The target is a DUF3168 domain-containing protein from Parabacteroides.

Target sequence: MADQFDIVDIVFDAVEPASTGFILYKDRSADGETKNHITVRMLPLNETEVVNKGTVNINVFVKNQSNGMPDRQLMKGTVRNIKSALRNIKHPFGMYWKSRIVWSESLGEAKEGFDCTNIRFEVITEID

Starting nanobody (VHH), numbered sequentially along the chain: EVQLVESGGGLVQAGGSLRLSCVASGINANNVYPAWYRQPPGNERDWVATIYRDRIRYADSVKGRFTVSRDNAKNTLYLQMNSLEPEDTATYYCWDWRKDIWGQGTLVTVSS

The two are predicted to dock like this:
């Protein structure tokens, strides 16, 4: 059986090998993080209708270069690798898993000193 | 770089037992998310059992008869198969969920 914690763990474990050199966090980063990092967080649903559906935000934070400019090539490569990993997820216990990338959106410098990208990932899986 | 190698298959009479091994190389044991699948002759691969984090699950057809275990020091996953039935005849594969890497398979034949 899968619940929201299983979904976050599965996504986290799938993204980790696709993001070499990044520190991965569940939910939020450590205070004062200064290195390239990724957060993986499941969104709560307003309607509490989560029967077997989860929405996950994967936020990618790439530290700006020494001249203050974003490192676009690292961001592009990392996002591509994460998207590939997300598309290839199979449920580790063979349960139903259907997913899609809803969007990939630049957030600019939403966190000071970092270029930021949000990947929104939707999962439908069997919970009961 | 990452390899999974199965062993322990063979011919066994119904009611007998076998233990299969899957040795992982090229990867840290803590980063292996192993599963067993089997492919009966002329059929598709079927899931058998998985260890994922602190949880183990079995296909209904093997519950109570098969047991998975792992030895992280040896990077080895085991499948203990007891009370074997002719329907268990298949090539058994070990698979790493995270890297999507398959072993070569080991044939198990259960005769009546």
């Amino acid at each position: 059986m899968a619940d929201q914690f299983d979904i976050v763990d599965i996504v986290f474990d799938a993204v980790e090998p696709a993001s070499t050199g990044f520190i991965l966090y569940k939910d939020r980063s450590a205070d004062g993080e200064t290195k390239n990092h990724i957060t993986v967080r499941m969104l709560p649903l307003n309607e509490t209708e989560v029967v077997n559906k989860g929405t996950v935000n994967i936020n990618v934070f790439v530290k700006n270069q020494s001249n203050g400019m974003p490192d676009r090539q690292l961001m592009k490569g990392t996002v591509r690798n994460i998207k590939s990993a997300l598309r290839n997820i199979k449920h580790p216990f063979g349960m139903y898993w259907k997913s899609r990338i809803v969007w990939s959106e630049s957030l600019g410098e939403a966190k000071e000193g970092f270029d930021c990208t949000n990947i929104r990932f939707e999962v439908i899986t069997e919970i009961d | 770089e990452v390899q999974l190698v199965e062993s322990g298959g063979g011919l066994v009479q119904a009611g007998g037992s076998l233990r299969l091994s899957c040795v992982a190389s090229g990867i840290n044991a803590n980063n292996v998310y192993p599963a067993w699948y089997r492919q009966p002759p002329g059929n598709e691969r079927d899931w058998v059992a998985t260890i994922y984090r602190d949880r183990i699950r079995y296909a209904d057809s093997v519950k109570g008869r098969f047991t998975v275990s792992r030895d992280n020091a040896k990077n080895t996953l085991y499948l203990q198969m007891n009370s074997l039935e002719p329907e268990d005849t298949a090539t058994y594969y070990c698979w790493d969920w995270r890297k999507d890497i398959w072993g070569q398979g080991t044939l198990v034949t259960v005769s009546s």

All structures and binding outcomes here are computed predictions, with no affinity measurements behind them.

Bottom line on Y33->W/Y52->F: much poorer predicted binding. In the parent, our best design so far, Y33 of CDR1 and Y52 of CDR2 both hydrogen-bond to target D13. Y52 also bonds to the target backbone at D9 and I10 and lies against I10, P92 and F93. The swaps remove both hydroxyls, and the variant finds no reliable pose.

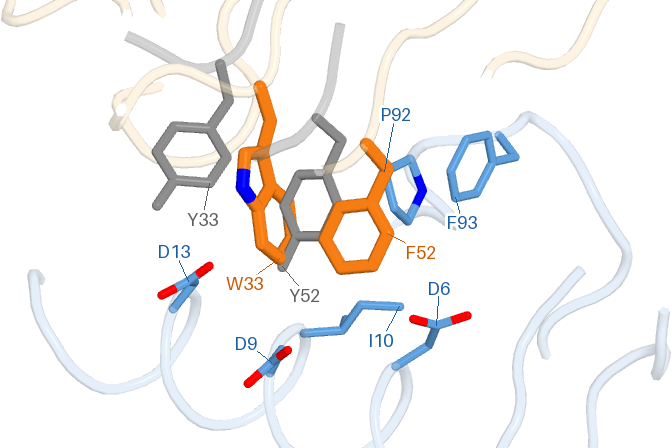
Y33->W/Y52->F near target D9, I10, D13, P92 and F93, with old side chains gray, new ones orange and target residues blue. Throughout, dashed lines are the polar contacts of just the one model drawn; the text follows the consensus of the predictions, so the two can differ.

Once R57->W/D100->Y is made, the binder is predicted to grip far more loosely than the parent does. R57 in CDR2 rests on target F93, while D100 in CDR3 only grazes target K90. With two bulky rings in their place the pose is uncertain, and we cannot assign blame.

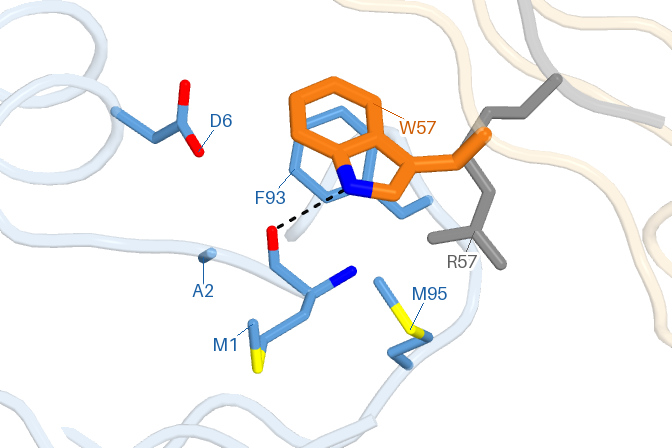
R57->W near target M1, D6, F93 and M95.

The T50->I/Y52->E variant shows much poorer predicted binding. T50 in CDR2 hydrogen-bonds to the backbone of target P92 and touches P92 and F93. No dependable pose emerges, but isoleucine lacks threonine's hydroxyl, and glutamate would bring a negative charge toward target D9 and D13.

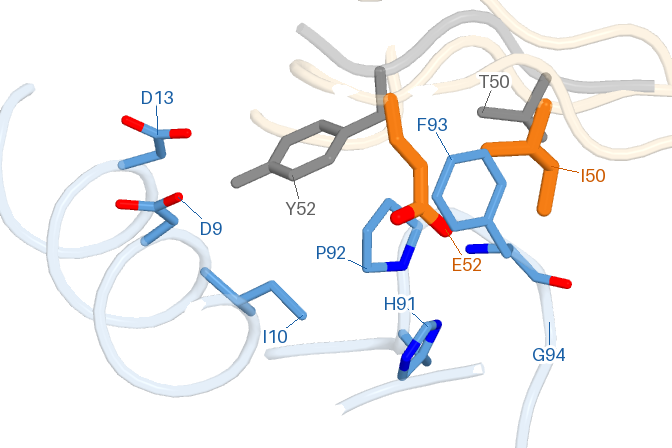
T50->I/Y52->E overlaid on the parent's pose, near target D9, D13, P92 and F93.

If we introduce T50->V/W97->E, we expect far looser binding. W97 in CDR3 nestles among target I10, D13, A14, K90 and P92 and hydrogen-bonds to the K90 backbone. Glutamate seems ill suited to this largely nonpolar patch, and valine again removes the hydroxyl at 50. The model cannot place the variant with confidence.

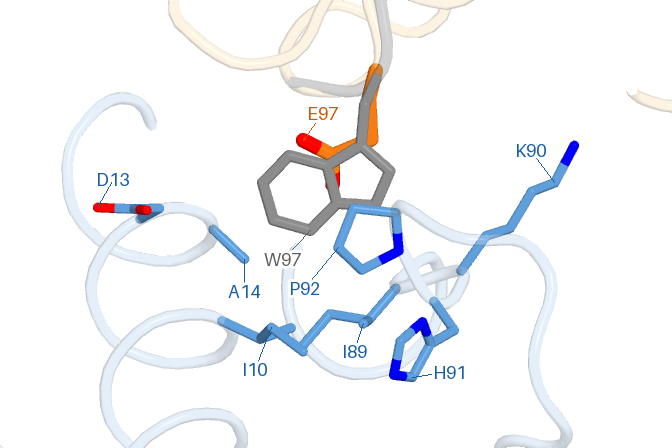
W97->E overlaid on the parent's pose, near target I10, D13, A14, K90 and P92.

Bottom line on R57->I: much poorer predicted binding. This single swap costs the binder a convincing pose, although R57 merely leans on target F93. Arginine's length or its charge near an acidic surface may matter, but that contact alone does not explain the drop.

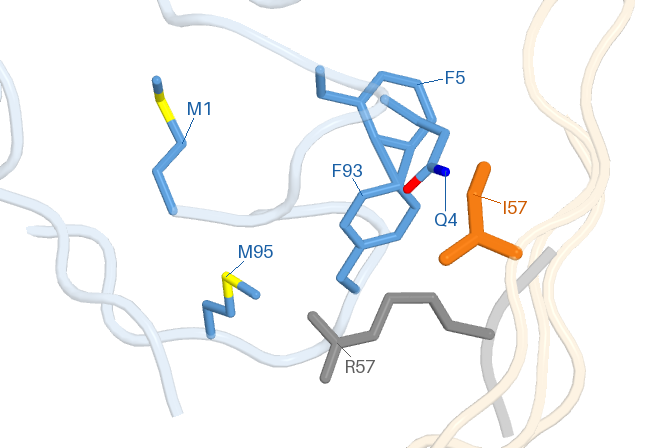
R57->I near target M1, F93 and M95.

Once Y52->F/W95->L is made, the modelled grip is far looser than the parent's. Position 52 loses its hydroxyl, and position 95 in CDR3 loses the broad ring that lies against target K90. The pose is unresolved, and either loss could contribute.

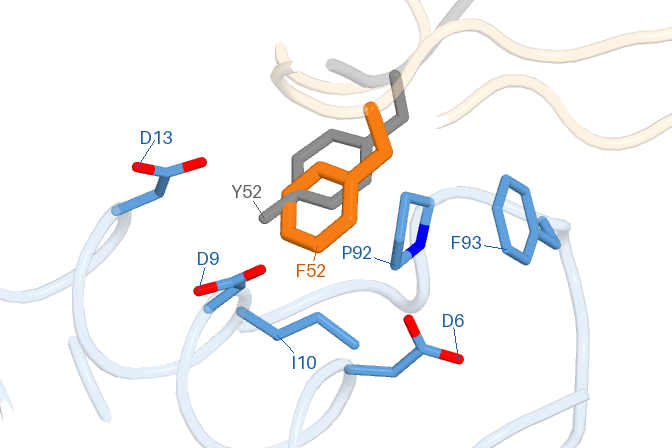
Y52->F near target D9, I10, D13, P92 and F93.

The Y52->R/K99->P variant shows much poorer predicted binding, with no trustworthy pose. Arginine might seem a match for target D9 and D13, but it cannot copy tyrosine's flat ring and hydroxyl. K99 has no lasting target contact, though proline there could reshape CDR3.

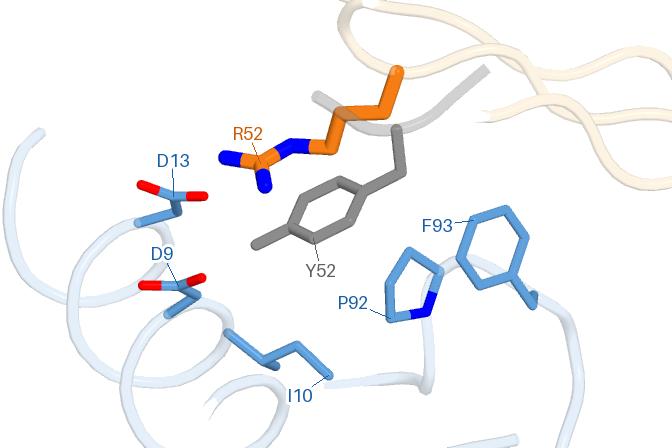
Y52->R overlaid on the parent's pose, near target D9, I10, D13, P92 and F93.

If we introduce Y52->F alone, the prediction is far looser binding, again without a settled pose. Only the hydroxyl is removed, so its hydrogen bonds to target D13 and the nearby backbone probably anchor the binder. This swap could also account for the earlier pairs that contain it.

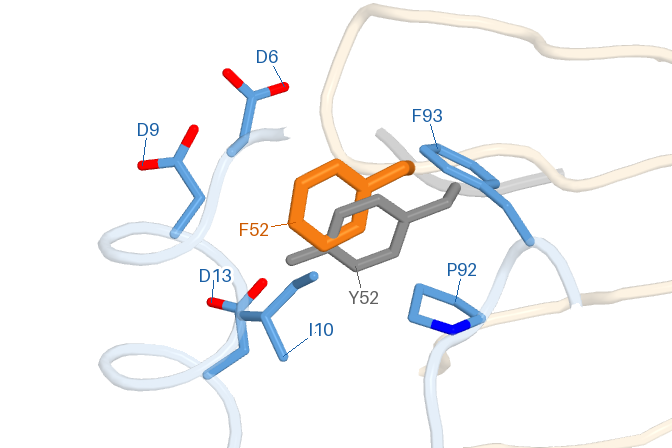
Y52->F near target D6, D9, I10, D13, P92 and F93.

Bottom line on R55->K/W97->F: improved predicted binding. In CDR2, K55 keeps arginine's salt bridge to target D6 and its contact with F93. F97 still meets target I10, D13, K90 and P92, but gives up A14 and the backbone hydrogen bond. Framework W47, already against target F93, now reaches G94 too. We cannot credit either swap separately, and both go into the new parent.

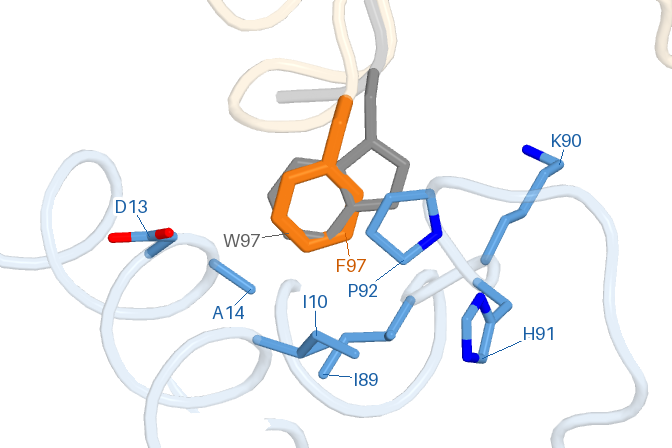
W97->F near target I10, D13, A14, K90 and P92.

Once Y52->F is made in this parent, the binder is expected to grip far more loosely. The hydrogen bonds to target D13 and the D9 backbone are no longer possible, and the pose becomes unreliable. The need for the hydroxyl seems to persist.

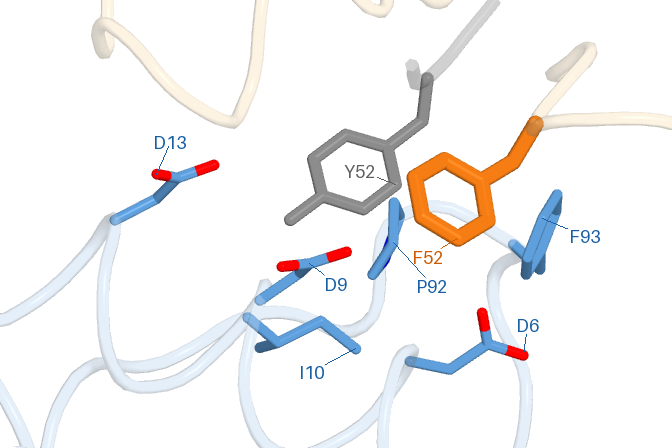
Y52->F near target D9, I10, D13, P92 and F93.

The D100->N variant shows better predicted binding and becomes the parent. In the outgoing parent, D100 forms a salt bridge with target K90, whereas N100 only brushes target N88 and K90. Binder R98 also loses its packing against target D13. These losses do not explain the gain, though shedding a negative charge may help against an acidic target.

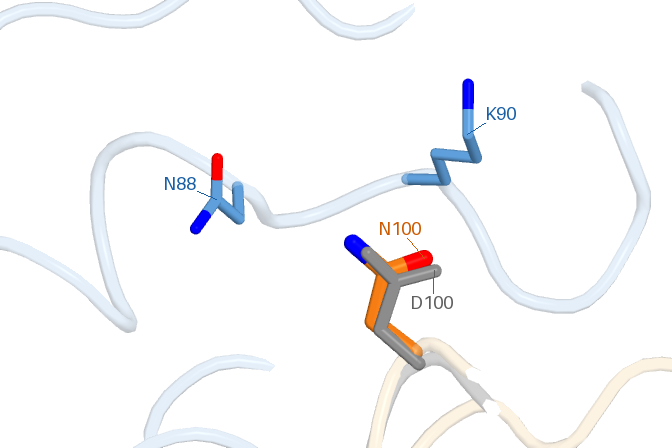
D100->N near target N88 and K90.

If we introduce R53->E, we expect far looser binding. R53 in CDR2 forms salt bridges with target D9 and D13, despite the positive target K26 nearby. Glutamate puts a negative charge beside both aspartates, and binder Y52 loses its packing against D13. Attraction has probably turned into repulsion.

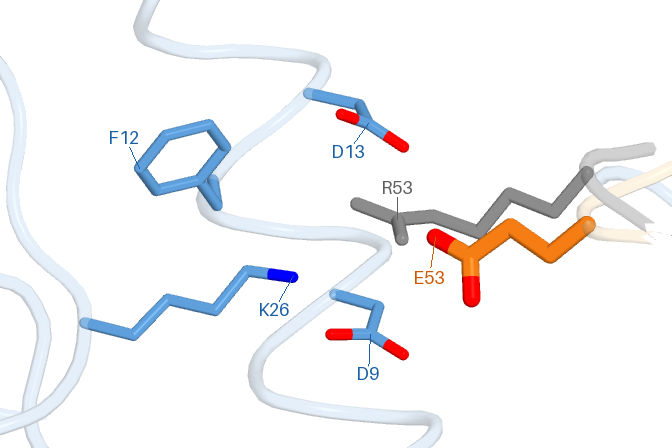
R53->E near target D9, F12, D13 and K26.

Bottom line on K55->R: predicted binding essentially unaffected, so K55 stays. Both side chains pair with target D6 and lie against F93, and binder W95 picks up a contact with target P92. Either long, positive residue appears to serve here.

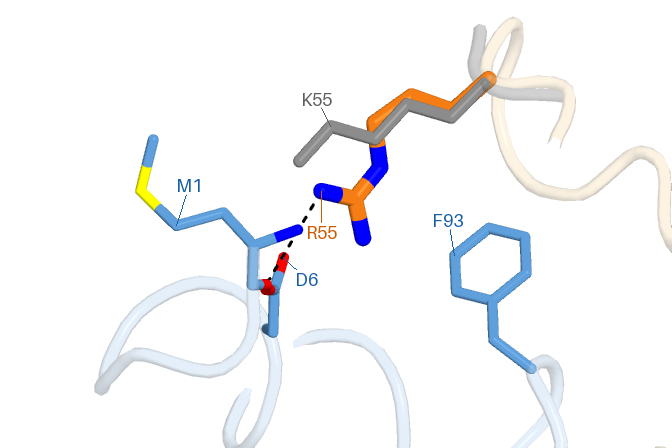
K55->R near target M1, D6 and F93.

Once F97->W is made, the modelled grip is far looser than the parent's. Tryptophan regains target A14 and the K90 backbone bond, and binder Y33 gains a hydrogen bond to target D13. However, binder W47 loses target F93 and G94, and binder T50 no longer packs against target P92. In this model, local gains seem to come at the expense of the hold on the target loop.

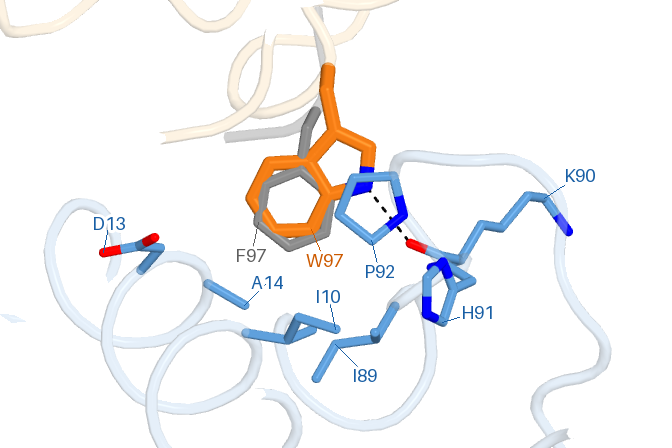
F97->W near target I10, D13, A14, K90 and P92.

The Y33->L/R98->W variant shows much poorer predicted binding. Y33 rests on target D13, while R98 in CDR3 bonds to the D13 backbone, forms a salt bridge with E16 and touches P17. Two nonpolar replacements plausibly suit this acidic helix badly, but with no clear pose we cannot separate their effects.

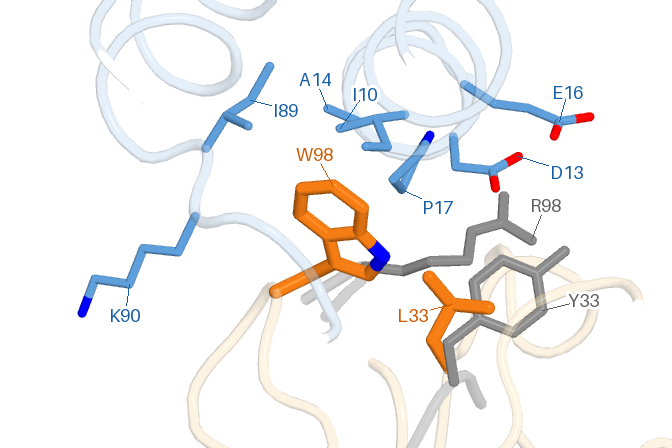
Y33->L/R98->W near target D13, E16 and P17.

If we introduce N31->L/F97->W, we expect tighter binding, and this variant becomes the parent. W97 again adds target A14 and the K90 backbone bond, but now the loop contacts of binder W47 and T50 survive. Binder Y52 and R98 lose packing against target D13 and E16, respectively. Since F97->W alone fares badly in the same parent, N31->L makes the difference. Yet neither residue at 31 holds a target contact, so any effect is presumably indirect, perhaps through the shape of CDR1.

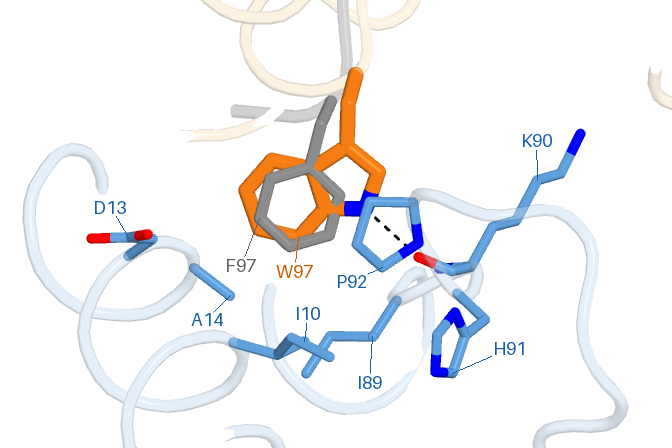
F97->W near target I10, D13, A14, K90 and P92.

Bottom line on R57->Y/R98->D: much poorer predicted binding, and no credible pose. R57 lies against target M1 and F93 in this parent. The pair removes two positive charges, and aspartate at 98 would face target E16, likely replacing a salt bridge with repulsion.

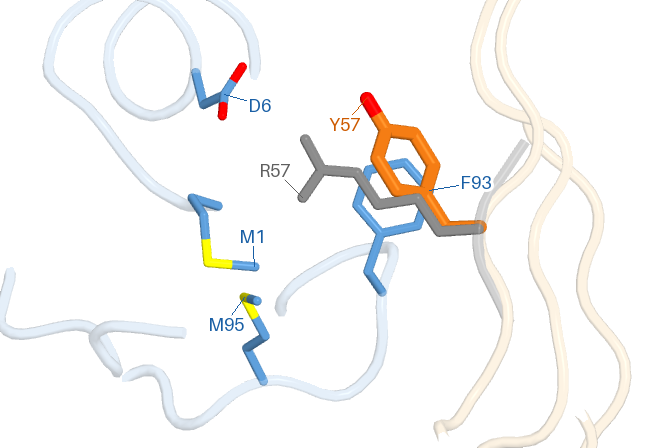
R57->Y overlaid on the parent's pose, near target M1, D6, F93 and M95.

Once Y52->F is made in the current parent, the predicted grip is far looser. This time we have a pose to read: F52 sits against target D9, I10, P92 and F93, but the hydrogen bonds to D13 and the D9 backbone are gone. Binder Y33 picks up a bond to D13, apparently too little to compensate.

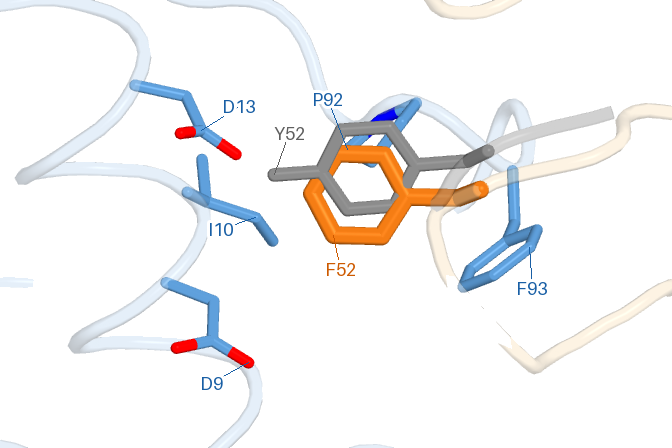
Y52->F near target D9, I10, D13, P92 and F93.

The Y33->W/Y52->F variant shows much poorer predicted binding than this parent. W33 spreads over target D9, I10, D13 and P92 and hydrogen-bonds to D13, while F52 trades P92 for D6 and D9 and makes no hydrogen bonds. Binder K55 loses target F93, binder W97 loses target I10, and binder R98 loses its backbone bond. The larger ring may crowd its neighbours, and it does not make up for the missing hydroxyl.

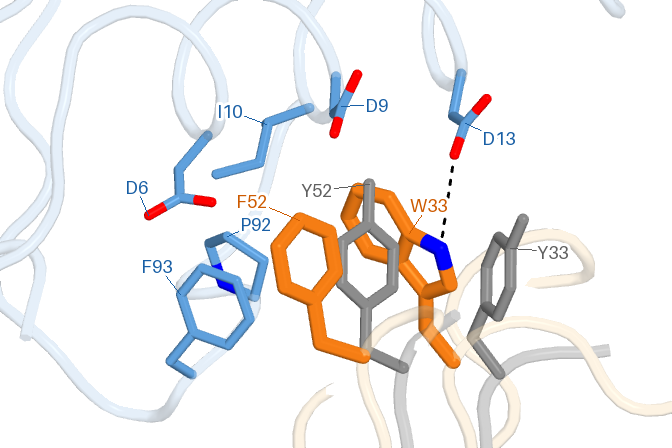
Y33->W/Y52->F near target D6, D9, I10, D13, P92 and F93.

The best design overall carries N31->L/R55->K/D100->N, with position 97 back to tryptophan. It is predicted to bind much better than the start, with moderate confidence in the modelled interface.

Final sequence: EVQLVESGGGLVQAGGSLRLSCVASGINANLVYPAWYRQPPGNERDWVATIYRDKIRYADSVKGRFTVSRDNAKNTLYLQMNSLEPEDTATYYCWDWRKNIWGQGTLVTVSS

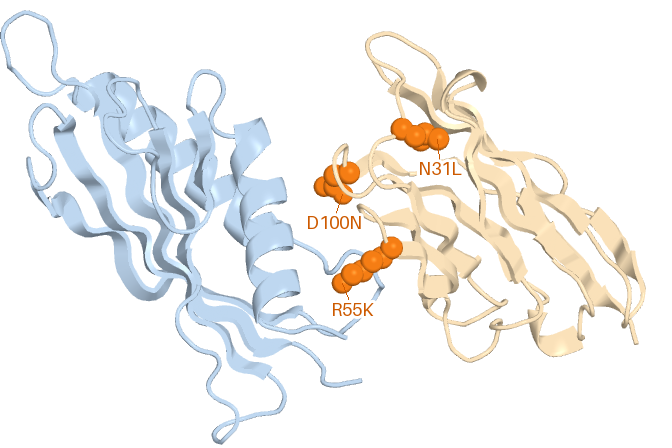
The final complex, with the target pale blue, the binder pale orange and side chains that differ from the start as orange spheres.

Against this target, the predictions favor a binder that spans the acidic helix from D6 to E16 and the loop from K90 to G94. Tyrosine at binder position 52 is the clearest requirement, with its ring on target I10, P92 and F93 and its hydroxyl available to D13 and the D9 backbone. Positive side chains suit the target's acids: R53 for D9 and D13, lysine or arginine at 55 for D6, and R98 for E16.

The models also favor keeping binder W47, T50, R57 and W95 against the target loop and Y33 against D13, although of these only R57 is tested alone. Position 97 suits an aromatic ring, with tryptophan preferred over phenylalanine when L31 accompanies it. At 100, neutral asparagine is favored over aspartate. The predictions argue against removing the hydroxyl at 52, placing acids opposite the acidic helix, replacing R57 with a hydrophobic residue, or assuming that extra contacts at one position mean tighter binding overall.